# A nanobody against Group-specific protein

The starting design is a nanobody that rests all three of its CDR loops on a patch of strands and adjoining loops in its target, Group-specific protein.

Target sequence: MFKKIGVITLLFFLLSTNAFANTNKQIEVFDCKKEMVVQKQSLDSAIQKEAVQYAKSITGPFKNLNVVPKDGHMIKIPLSKPVPITNQWLHTTIDEVLILLPLNEKPYIMLYDDENNPHFYYVKGDPKGLLKQMNVKIN

Starting nanobody: QVQLQESGGGLVQAGGSLRLSCAASGNIRSFFLMGWYRQAPGKEREFVAAIFRFGSTRYADSVKGRFTISRDNAKNTVYLQMNSLKPEDTAVYYCASITGPYWGQGTQVTVSS

Here is the predicted structure of the unmutated complex.
């Protein structure tokens, strides 16, 4: 009985490794209210450049304990090459920018440092425009 | 109030496998970004893997291809499947709610050569 459980678990892992073995990084848009990814797309140099500009425009730390919006969107933007960030809060390299776009609230970002610790920050500019640029349905 | 309870640690020979579980209870918004960290004696706690509620994952380079993080949102449980274990994987493994932050009490994994 228990010996067969190990075999079944291994087979499920082997079948699912195709998705994990995906070598192409993707931009993903998550709808917070639906709690699902609503859009995926290939990396785009213009979108990456814009994400890096936001990561370099930090205005201050996001201090609320509730870092995940109830409503709105999140955009995961992997970077094809690591980018250095140096300011009064961070001295690290980043390889991904998560943009958090709460409904009717100030946008913010999350960055992983080179030790994979997450940091949340407010930024300059209007990251909400990325949803339009990516043709994400809003509502 | 958030509680995290790890299980599945133990002693295993090199090359073997273990599956860690982290049962979470409390405010569901605290579980959007869950992860595993580990701490070996005399070393700093280090990141192992993270998973968003929507399924996106991130791994430390040292475990890519060997470890798989997954979650069952209906059970509020996060899993770490650890394959091809090495003696350097020996550590206390901590489940974390990264959005909290909240930490579990840890579960010992010992990999013997």
């Amino acid at each position: 009985m228990f010996k067969k459980i190990g075999v079944i678990t291994l087979l499920f892992f082997l079948l699912s490794t195709n998705a994990f073995a995906n070598t192409n990084k993707q931009i993903e848009v998550f709808d917070c209210k639906k709690e699902m990814v609503v859009q995926k797309q290939s990396l785009d140099s213009a979108i990456q450049k814009e994400a890096v500009q936001y990561a370099k425009s930090i205005t201050g730390p996001f201090k609320n304990l509730n870092v995940v919006p109830k409503d709105g969107h999140m955009i995961k933007i992997p970077l094809s090459k690591p980018v250095p960030i140096t300011n009064q809060w961070l001295h690290t390299t980043i390889d991904e920018v998560l943009i958090l776009l709460p409904l009717n609230e100030k946008p913010y970002i999350m960055l992983y440092d080179d030790e994979n610790n997450p940091h949340f920050y407010y930024v300059k500019g209007d990251p909400k425009g990325l949803l339009k640029q990516m043709n994400v349905k809003i509502n | 109030q958030v509680q995290l309870q790890e299980s599945g640690g133990g002693l295993v020979q090199a090359g073997g496998s273990l599956r860690l579980s982290c049962a979470a209870s409390g405010n569901i918004r605290s579980f959007f970004l869950m992860g595993w960290y580990r701490q070996a004696p005399g070393k700093e706690r280090e990141f192992v893997a993270a998973i968003f509620r929507f399924g996106s994952t991130r791994y430390a380079d040292s475990v890519k291809g060997r470890f798989t993080i997954s979650r069952d949102n209906a059970k509020n449980t996060v899993y770490l499947q650890m394959n091809s274990l090495k003696p350097e994987d020996t550590a206390v493994y901590y489940c974390a709610s990264i959005t909290g932050p909240y930490w579990g009490q840890g579960t010992q994994v010992t990999v013997s050569s």

Residues are numbered sequentially along each chain, not by an antibody scheme. Every structure and outcome here is computed, and none is measured.

In CDR1, Phe32 lies against target Phe30, Val68 and Met74, while Arg29 reaches target Val68 and Lys70. In CDR2, Phe52 touches target Leu98, and Phe54 covers target Phe30 and Val37. The same loop makes polar links to the target: Arg53 to Glu35, Ser56 to Lys76, and Arg58 to Asp95 and Asn116. In CDR3, Ile98 and Thr99 meet target Pro118, Val67 and Val68. From the framework, Phe47 touches target Asn116, and Glu44 sits near the like-charged target Glu115.

Each variant is made from, and compared with, the best design so far, called the working design.

## Phe54→Trp and Ile98→Val

What comes of a larger ring in CDR2 and a shorter side chain in CDR3? The pair is expected to help and gives the new working design. Trp54 still covers target Phe30 and Val37, and its indole NH allows a hydrogen bond to target Glu28 that phenylalanine cannot make. Val98 keeps the contact with target Pro118, and Thr99 gains one with target Phe120. This variant alone cannot divide the credit.

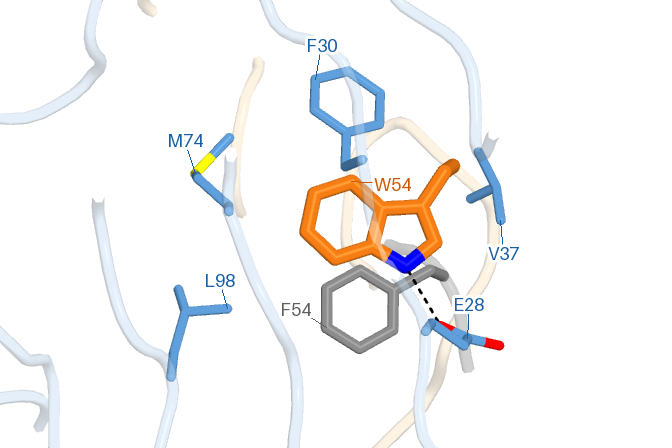
Phe54→Trp, with the old side chain in gray, the new one in orange, and target Glu28, Phe30, Val37, Met74 and Leu98 in blue. The close-ups each come from a single predicted structure, whose polar contacts are dashed; the description keeps to bonds found in a majority of the models.

## Ile28→Met

Does a more flexible side chain at this CDR1 position matter? The variant ranks about the same, so Ile28 stays. Neither residue holds a steady contact with the target, which probably explains why the swap is neutral.

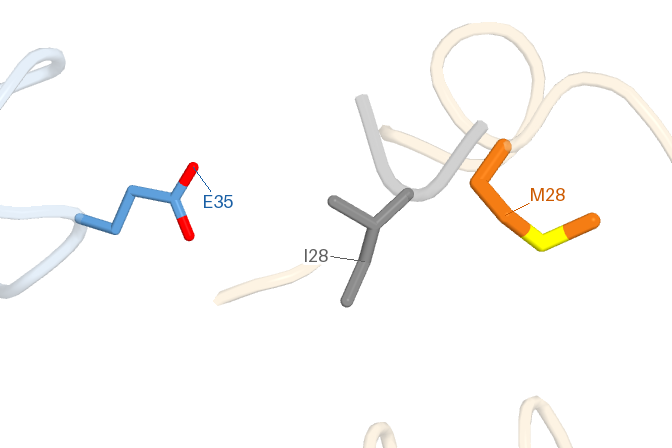
Ile28→Met beside target Glu35.

## Phe52→Asn, Trp54→Leu, Val98→Ile and Pro101→Gly

How do two mutations in CDR2 combine with two in CDR3? The variant ranks far lower and is dropped. No reliable pose emerges, so only the old contacts offer clues. Phe52 lies on target Leu98 and Met110, and Trp54 on target Phe30 and Val37, so removing both rings plausibly strips away much of the hydrophobic fit. Val98 touches target Pro118, while Pro101 has no steady partner. No single mutation can be blamed.

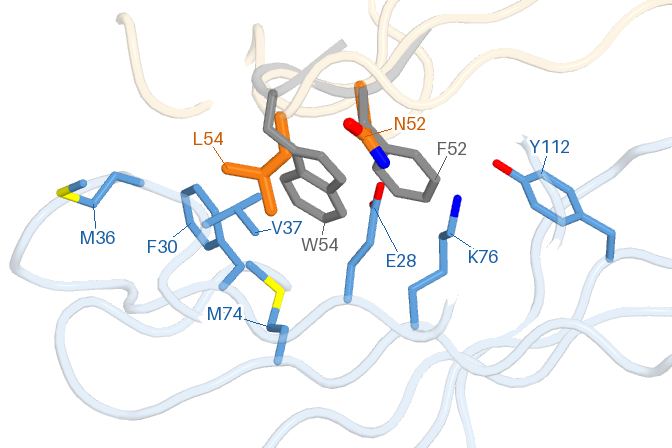
Trp54→Leu and Phe52→Asn, with the variant laid onto the earlier design's pose, near target Glu28, Phe30, Val37, Met74 and Tyr112.

## Arg29→Glu

What happens when this CDR1 charge is reversed? The predicted effect is positive, and Glu29 joins the working design. Arg29 hydrogen-bonds to the backbone of target Val68, but it also presses a positive side chain against target Lys70. Glu29 gives up that bond and forms a salt bridge with the lysine. Turning repulsion into attraction appears to outweigh the loss.

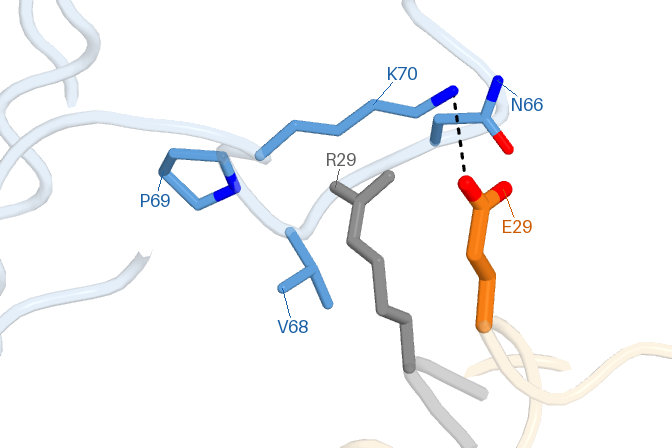
Arg29→Glu with target Asn66, Val68, Pro69 and Lys70.

## Ile28→Phe and Trp54→Phe

How does phenylalanine fare at both positions? The variant comes out behind in the prediction and is set aside. Phe28, like isoleucine, finds no steady partner. In the working design's model, Trp54 now spans target Phe30, Val37 and Met74, whereas Phe54 misses Val37. The smaller ring is the likelier cause, although both mutations could contribute.

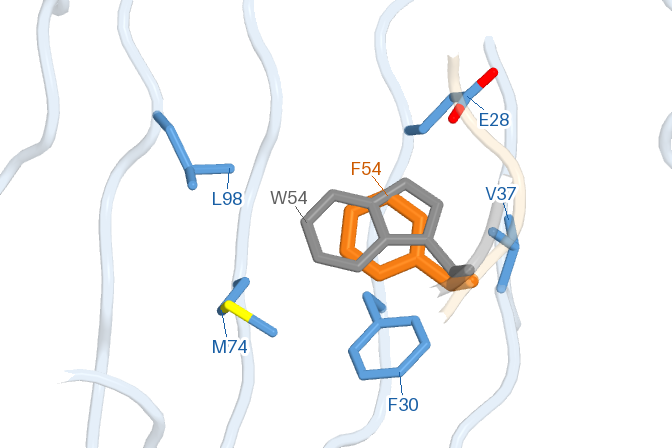
Trp54→Phe among target Glu28, Phe30, Val37, Met74 and Leu98.

## Leu33→Arg and Trp54→Phe

What if a new charge in CDR1 accompanies phenylalanine at 54? These mutations are expected to hurt, and neither is kept. The nanobody adopts a different pose. Arg33 retains leucine's contact with target Tyr112 and adds a salt bridge to target Asp95 and a hydrogen bond to target Asn116. Phe54, however, leaves the hydrophobic patch for target Asn24 and Lys25. The new polar links apparently do not repay that move.

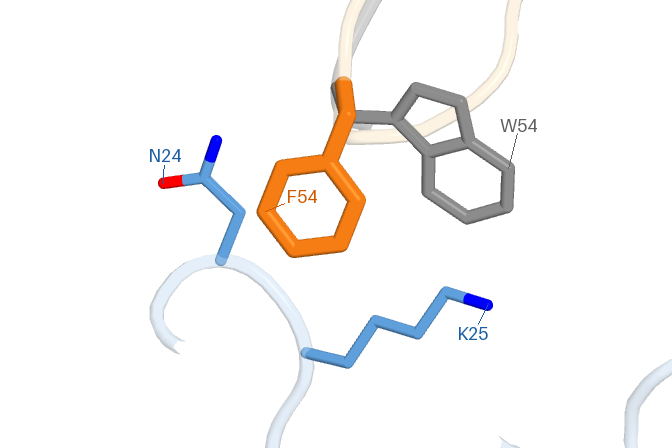
Trp54→Phe near target Asn24 and Lys25, with the old binder laid onto the new pose.

## Leu33→Pro, Arg53→Tyr, Trp54→Arg and Thr99→Leu

How does the design respond to mutations in all three loops? The predicted effect is strongly negative, so the working design stands. In a different pose, Pro33 only grazes target Tyr112. Tyr53 trades the salt bridge with target Glu35 for contacts with target Glu96 and Tyr112. Arg54 moves to target Asp95, Tyr112 and Asn116, and Leu99 meets target Pro118 instead of Val67 and Phe120. A charge at 54 may suit the hydrophobic patch poorly, but its effect is not isolated here.

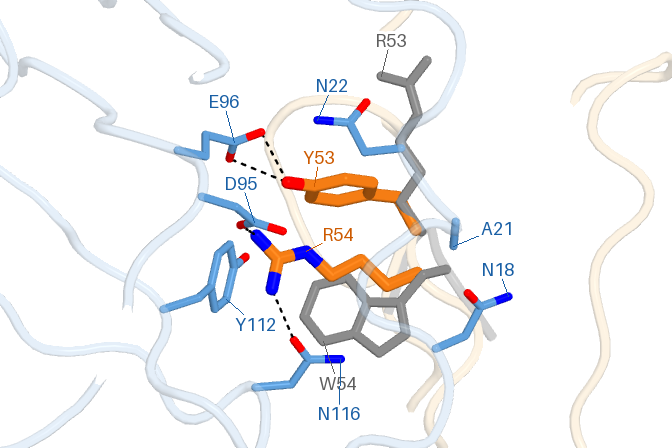
Trp54→Arg and Arg53→Tyr near target Asp95, Glu96, Tyr112 and Asn116, with the old binder laid onto the new pose.

## Trp54→Phe

What does this CDR2 mutation do alone? It ranks lower, and Trp54 remains. Tryptophan reaches target Phe30, Val37 and Met74, while phenylalanine touches only Phe30. With nothing else changed, the result suggests that the patch rewards a broad ring, and that tryptophan contributed to the first variant's gain.

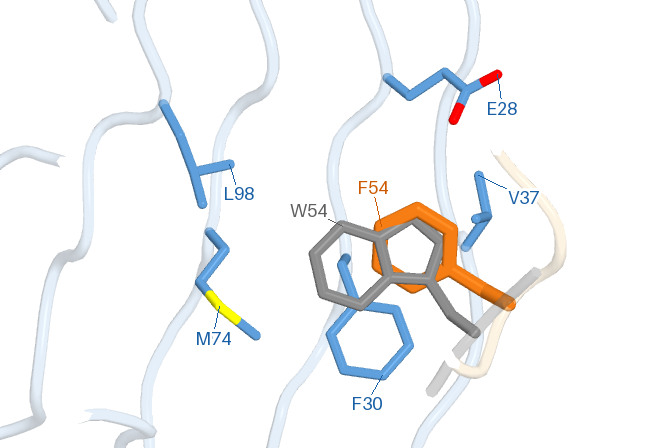
Trp54→Phe with target Glu28, Phe30, Val37, Met74 and Leu98.

## Glu29→Val and Arg58→Tyr

What follows from replacing a charged residue in both CDR1 and CDR2? The variant falls far behind in the prediction and is discarded. It has no dependable pose. Valine cannot reproduce the salt bridge from Glu29 to target Lys70, nor tyrosine the one from Arg58 to target Asp95. Arg58 also lies against target Tyr112 and hydrogen-bonds to target Asn116. These charge pairs may help orient the nanobody, though their separate shares are unknown.

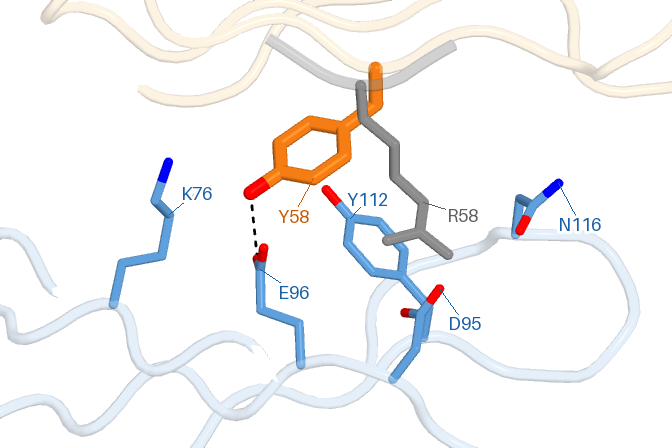
Arg58→Tyr with target Lys76, Asp95, Glu96, Tyr112 and Asn116.

## Thr99→Tyr

How does an aromatic ring fare at this CDR3 position? It is expected to hurt, so Thr99 stays. Both side chains lie against target Val67 and Phe120, and the contacts do not explain the drop. The extra bulk reaches no new partner.

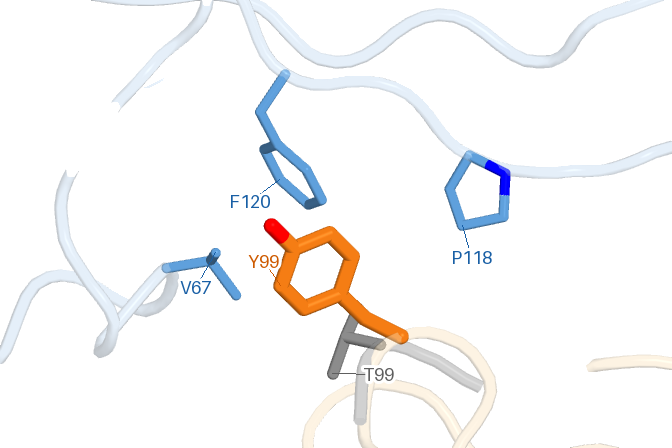
Thr99→Tyr with target Val67, Pro118 and Phe120.

## Ser56→Tyr

What does enlarging this CDR2 residue do? The variant ranks much lower and is not kept. Ser56 hydrogen-bonds to target Lys76. Tyr56 instead rests against Lys76 and target Glu96, hydrogen-bonding to the latter. The pose shifts, and Leu33 loses target Tyr112. The ring probably needs more room than the site offers, so its local contacts come at a cost to the wider fit.

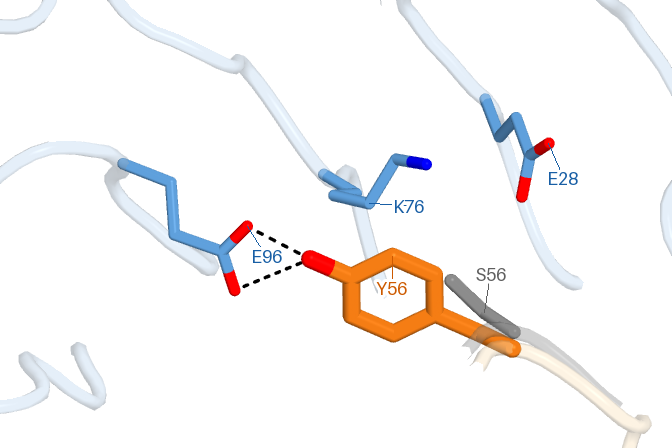
Ser56→Tyr with target Glu28, Lys76 and Glu96.

## Ile28→Phe, Leu33→Phe, Arg53→His and Val98→Ile

What is the effect of three new rings and isoleucine at 98? The variant comes out ahead in the prediction, and all four mutations enter the working design. Where Leu33 touches target Tyr112, Phe33 nestles among target Val67, Val68, Met74 and Leu98. Ile98 reaches Tyr112 while keeping target Pro118.

His53 gives up the salt bridge to target Glu35 and lies on target Phe30, which Phe32 now touches too. Phe28 meets Glu35, where isoleucine has no steady contact. Fuller coverage of hydrophobic surface is a plausible reason for the gain, but no one mutation can claim it.

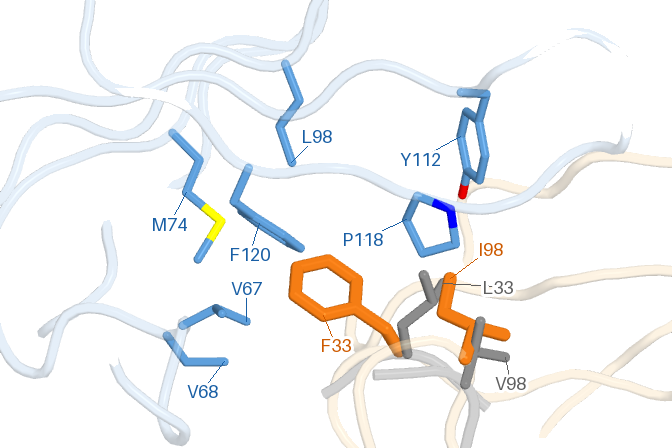
Leu33→Phe and Val98→Ile with target Val67, Val68, Met74, Leu98, Tyr112, Pro118 and Phe120.

## Phe32→Leu, Phe52→Leu, Ser56→Gly and Arg58→Gly

What happens with smaller residues across CDR1 and CDR2? They are expected to hurt badly, and none is carried forward. The model cannot place the nanobody with confidence. Leucines replace the rings that cover target Phe30, Val68 and Met74 from position 32, and target Leu98 and Met110 from position 52. The glycines remove side chains that link to target Lys76, Asp95 and Asn116. Packing and polar anchors change together, so either could be responsible.

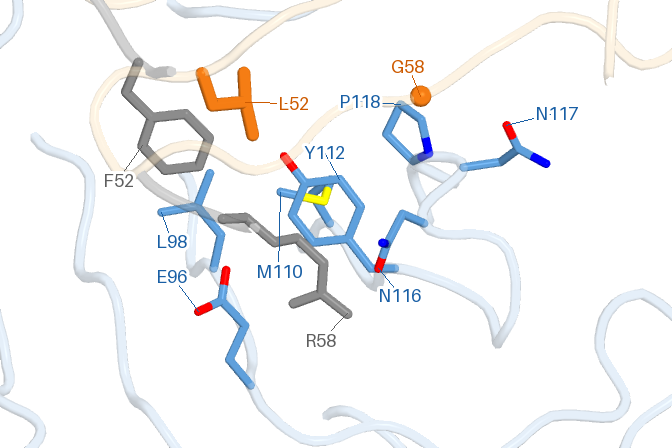
Phe52→Leu and Arg58→Gly with target Glu96, Leu98, Met110, Tyr112 and Asn116.

## Trp54→Lys

How does lysine fare at this CDR2 position? The predicted effect is large and negative, and the working design is unchanged. Here Trp54 hydrogen-bonds to target Glu28 and covers target Phe30, Val37 and Met74. Lysine might seem a match for that glutamate, but the nanobody takes another pose, with Lys54 paired to target Asp95 and touching target Tyr112 and Asn116. Arginine ends up at the same site, suggesting that a positive charge cannot replace the ring on the hydrophobic patch.

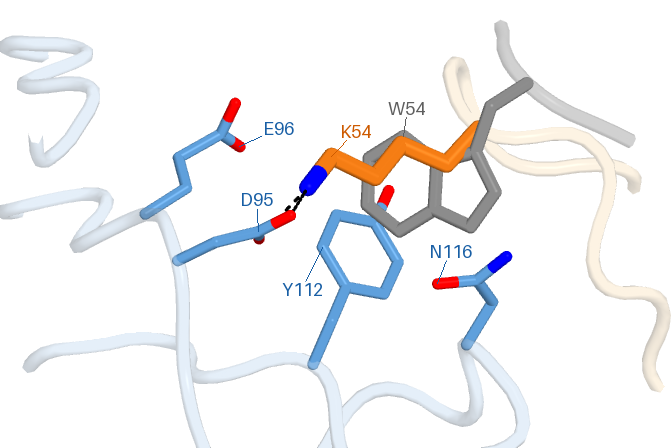
Trp54→Lys near target Asp95, Glu96, Tyr112 and Asn116, with the old binder laid onto the new pose.

## Trp54→Phe alongside Phe33 and His53

What does this mutation do in the current working design? It ranks far lower, so tryptophan stays. Phe54 keeps target Phe30 and Val37 but loses target Met74 and the hydrogen bond to target Glu28. Elsewhere, Phe33 loses target Met74, Phe52 exchanges target Leu98 for Tyr112, and Ile98 loses Tyr112, while Arg58 packs against target Asn116. Tryptophan seems to support the fit of other residues as well as its own.

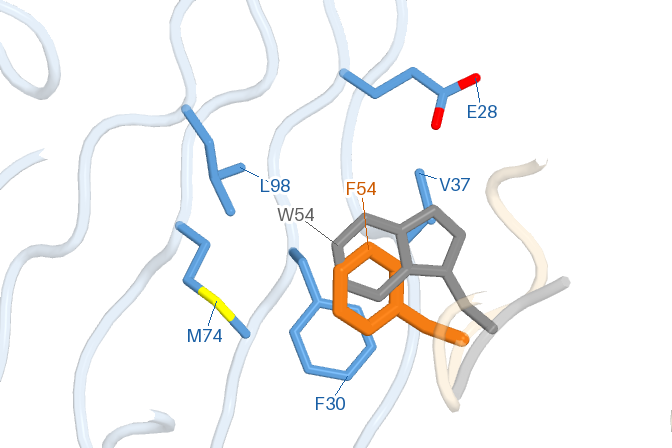
Trp54→Phe beside target Glu28, Phe30, Val37, Met74 and Leu98.

## Phe33→Ile and His53→Tyr

What results from a branched side chain in CDR1 and a larger ring in CDR2? The pair comes out behind in the prediction and is not adopted. Ile33 touches only target Met110, leaving the Val67, Val68, Met74 and Leu98 cluster. Tyr53 keeps target Phe30 and adds a hydrogen bond to target Glu35.

Phe28 gains target Phe30 and Val68, and Ser56 packs against target Lys76. However, Phe32, Phe52 and Trp54 lose target Phe30, Met110 and Met74, respectively. Looser central packing may explain the drop, though neither mutation is tested alone.

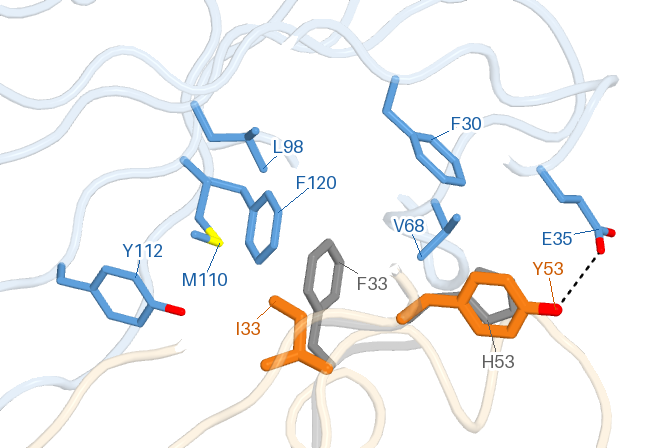
Phe33→Ile and His53→Tyr with target Phe30, Glu35, Val68, Leu98 and Met110.

## Phe32→Trp, Phe33→Ala, Phe52→Met and Trp54→Leu

How does redistributing bulk between CDR1 and CDR2 work out? The variant ranks much lower and is dropped. Its pose is too uncertain to assign contacts. The original rings together cover the target's hydrophobic face, including Phe30, Val68, Met74, Leu98 and Met110. Three become nonaromatic, and a larger ring at 32 presumably cannot compensate, or may itself fit poorly.

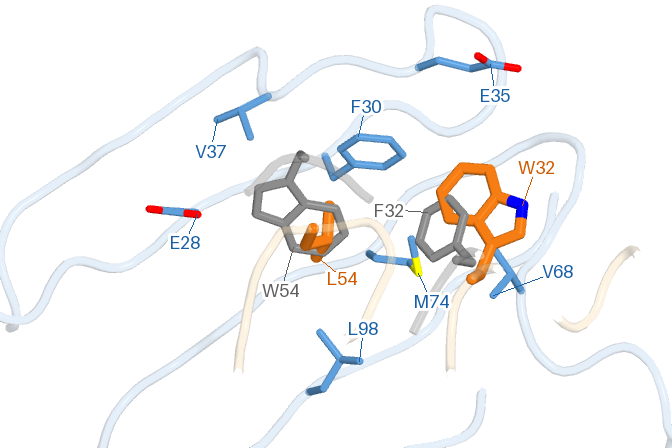
Phe32→Trp and Trp54→Leu with target Glu28, Phe30, Val37, Val68, Met74 and Leu98.

## Phe28→Asn, Phe33→Arg, Phe52→Trp and Ser56→Leu

What about more polar residues in CDR1 and bulkier ones in CDR2? The predicted effect is sharply negative, leaving the working design in place. No trustworthy pose is found. In the old arrangement, Asn28 would remove a ring from target Glu35, and Arg33 would put a charge into a hydrophobic cluster. Trp52 might crowd target Leu98 and Met110, and Leu56 cannot make serine's hydrogen bond to target Lys76. Any of these could contribute.

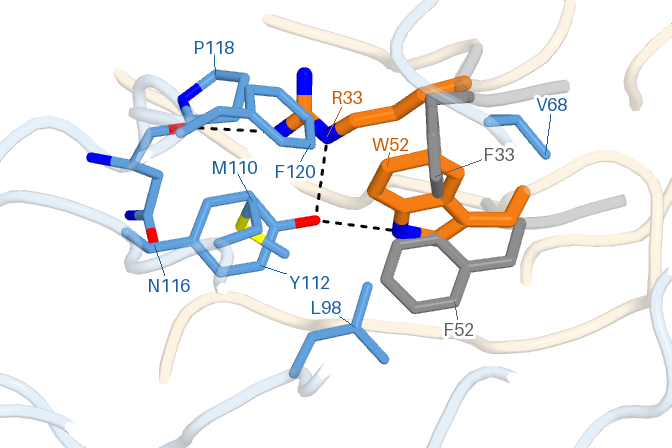
Phe33→Arg and Phe52→Trp with target Val68, Leu98, Met110, Tyr112 and Phe120.

## The final design and what the target favors

The best design overall is the one formed by Ile28→Phe, Leu33→Phe, Arg53→His and Val98→Ile. It ranks far higher than the start and has a confidently predicted interface. It differs from the start at Phe28, Glu29, Phe33, His53 and Trp54, with position 98 back to isoleucine.

Final nanobody: QVQLQESGGGLVQAGGSLRLSCAASGNFESFFFMGWYRQAPGKEREFVAAIFHWGSTRYADSVKGRFTISRDNAKNTVYLQMNSLKPEDTAVYYCASITGPYWGQGTQVTVSS

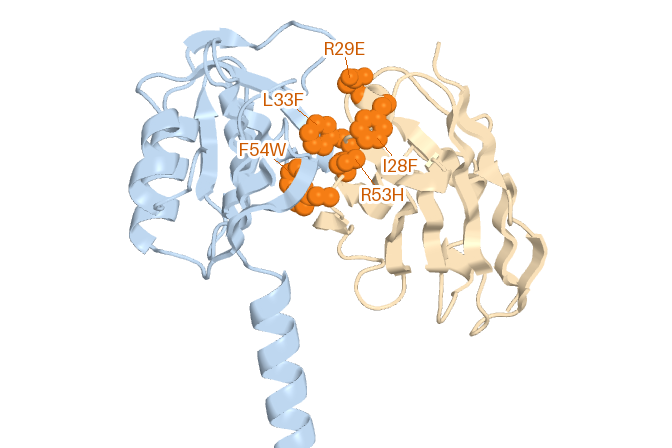
The final complex, with the target in pale blue, the binder in pale orange, and side chains that differ from the start as orange spheres.

The predictions favor aromatic coverage of the target's hydrophobic face. The clearest case is binder Trp54, which spans target Phe30, Val37 and Met74, can hydrogen-bond to target Glu28, and ranks above phenylalanine and lysine in single swaps. Binder Phe32, Phe33, Phe52 and His53 complete the cover, while Phe28 meets target Glu35, but the evidence for these comes from combined mutations. In CDR3, modestly sized Ile98 and Thr99 suit target Tyr112, Pro118, Val67 and Phe120.

Around this core, the predictions favor a small hydrogen-bonding residue at binder position 56 for target Lys76, and probably arginine at 58 for target Asp95 and Asn116. Glutamate is preferred to arginine at 29, near target Lys70, although that salt bridge is not among the final model's steady contacts.

They disfavor a positive charge or smaller ring at 54, tyrosine at 56 or 99, and removing several core rings at once. New polar contacts are not expected to pay when they come with a pose that disrupts the hydrophobic fit.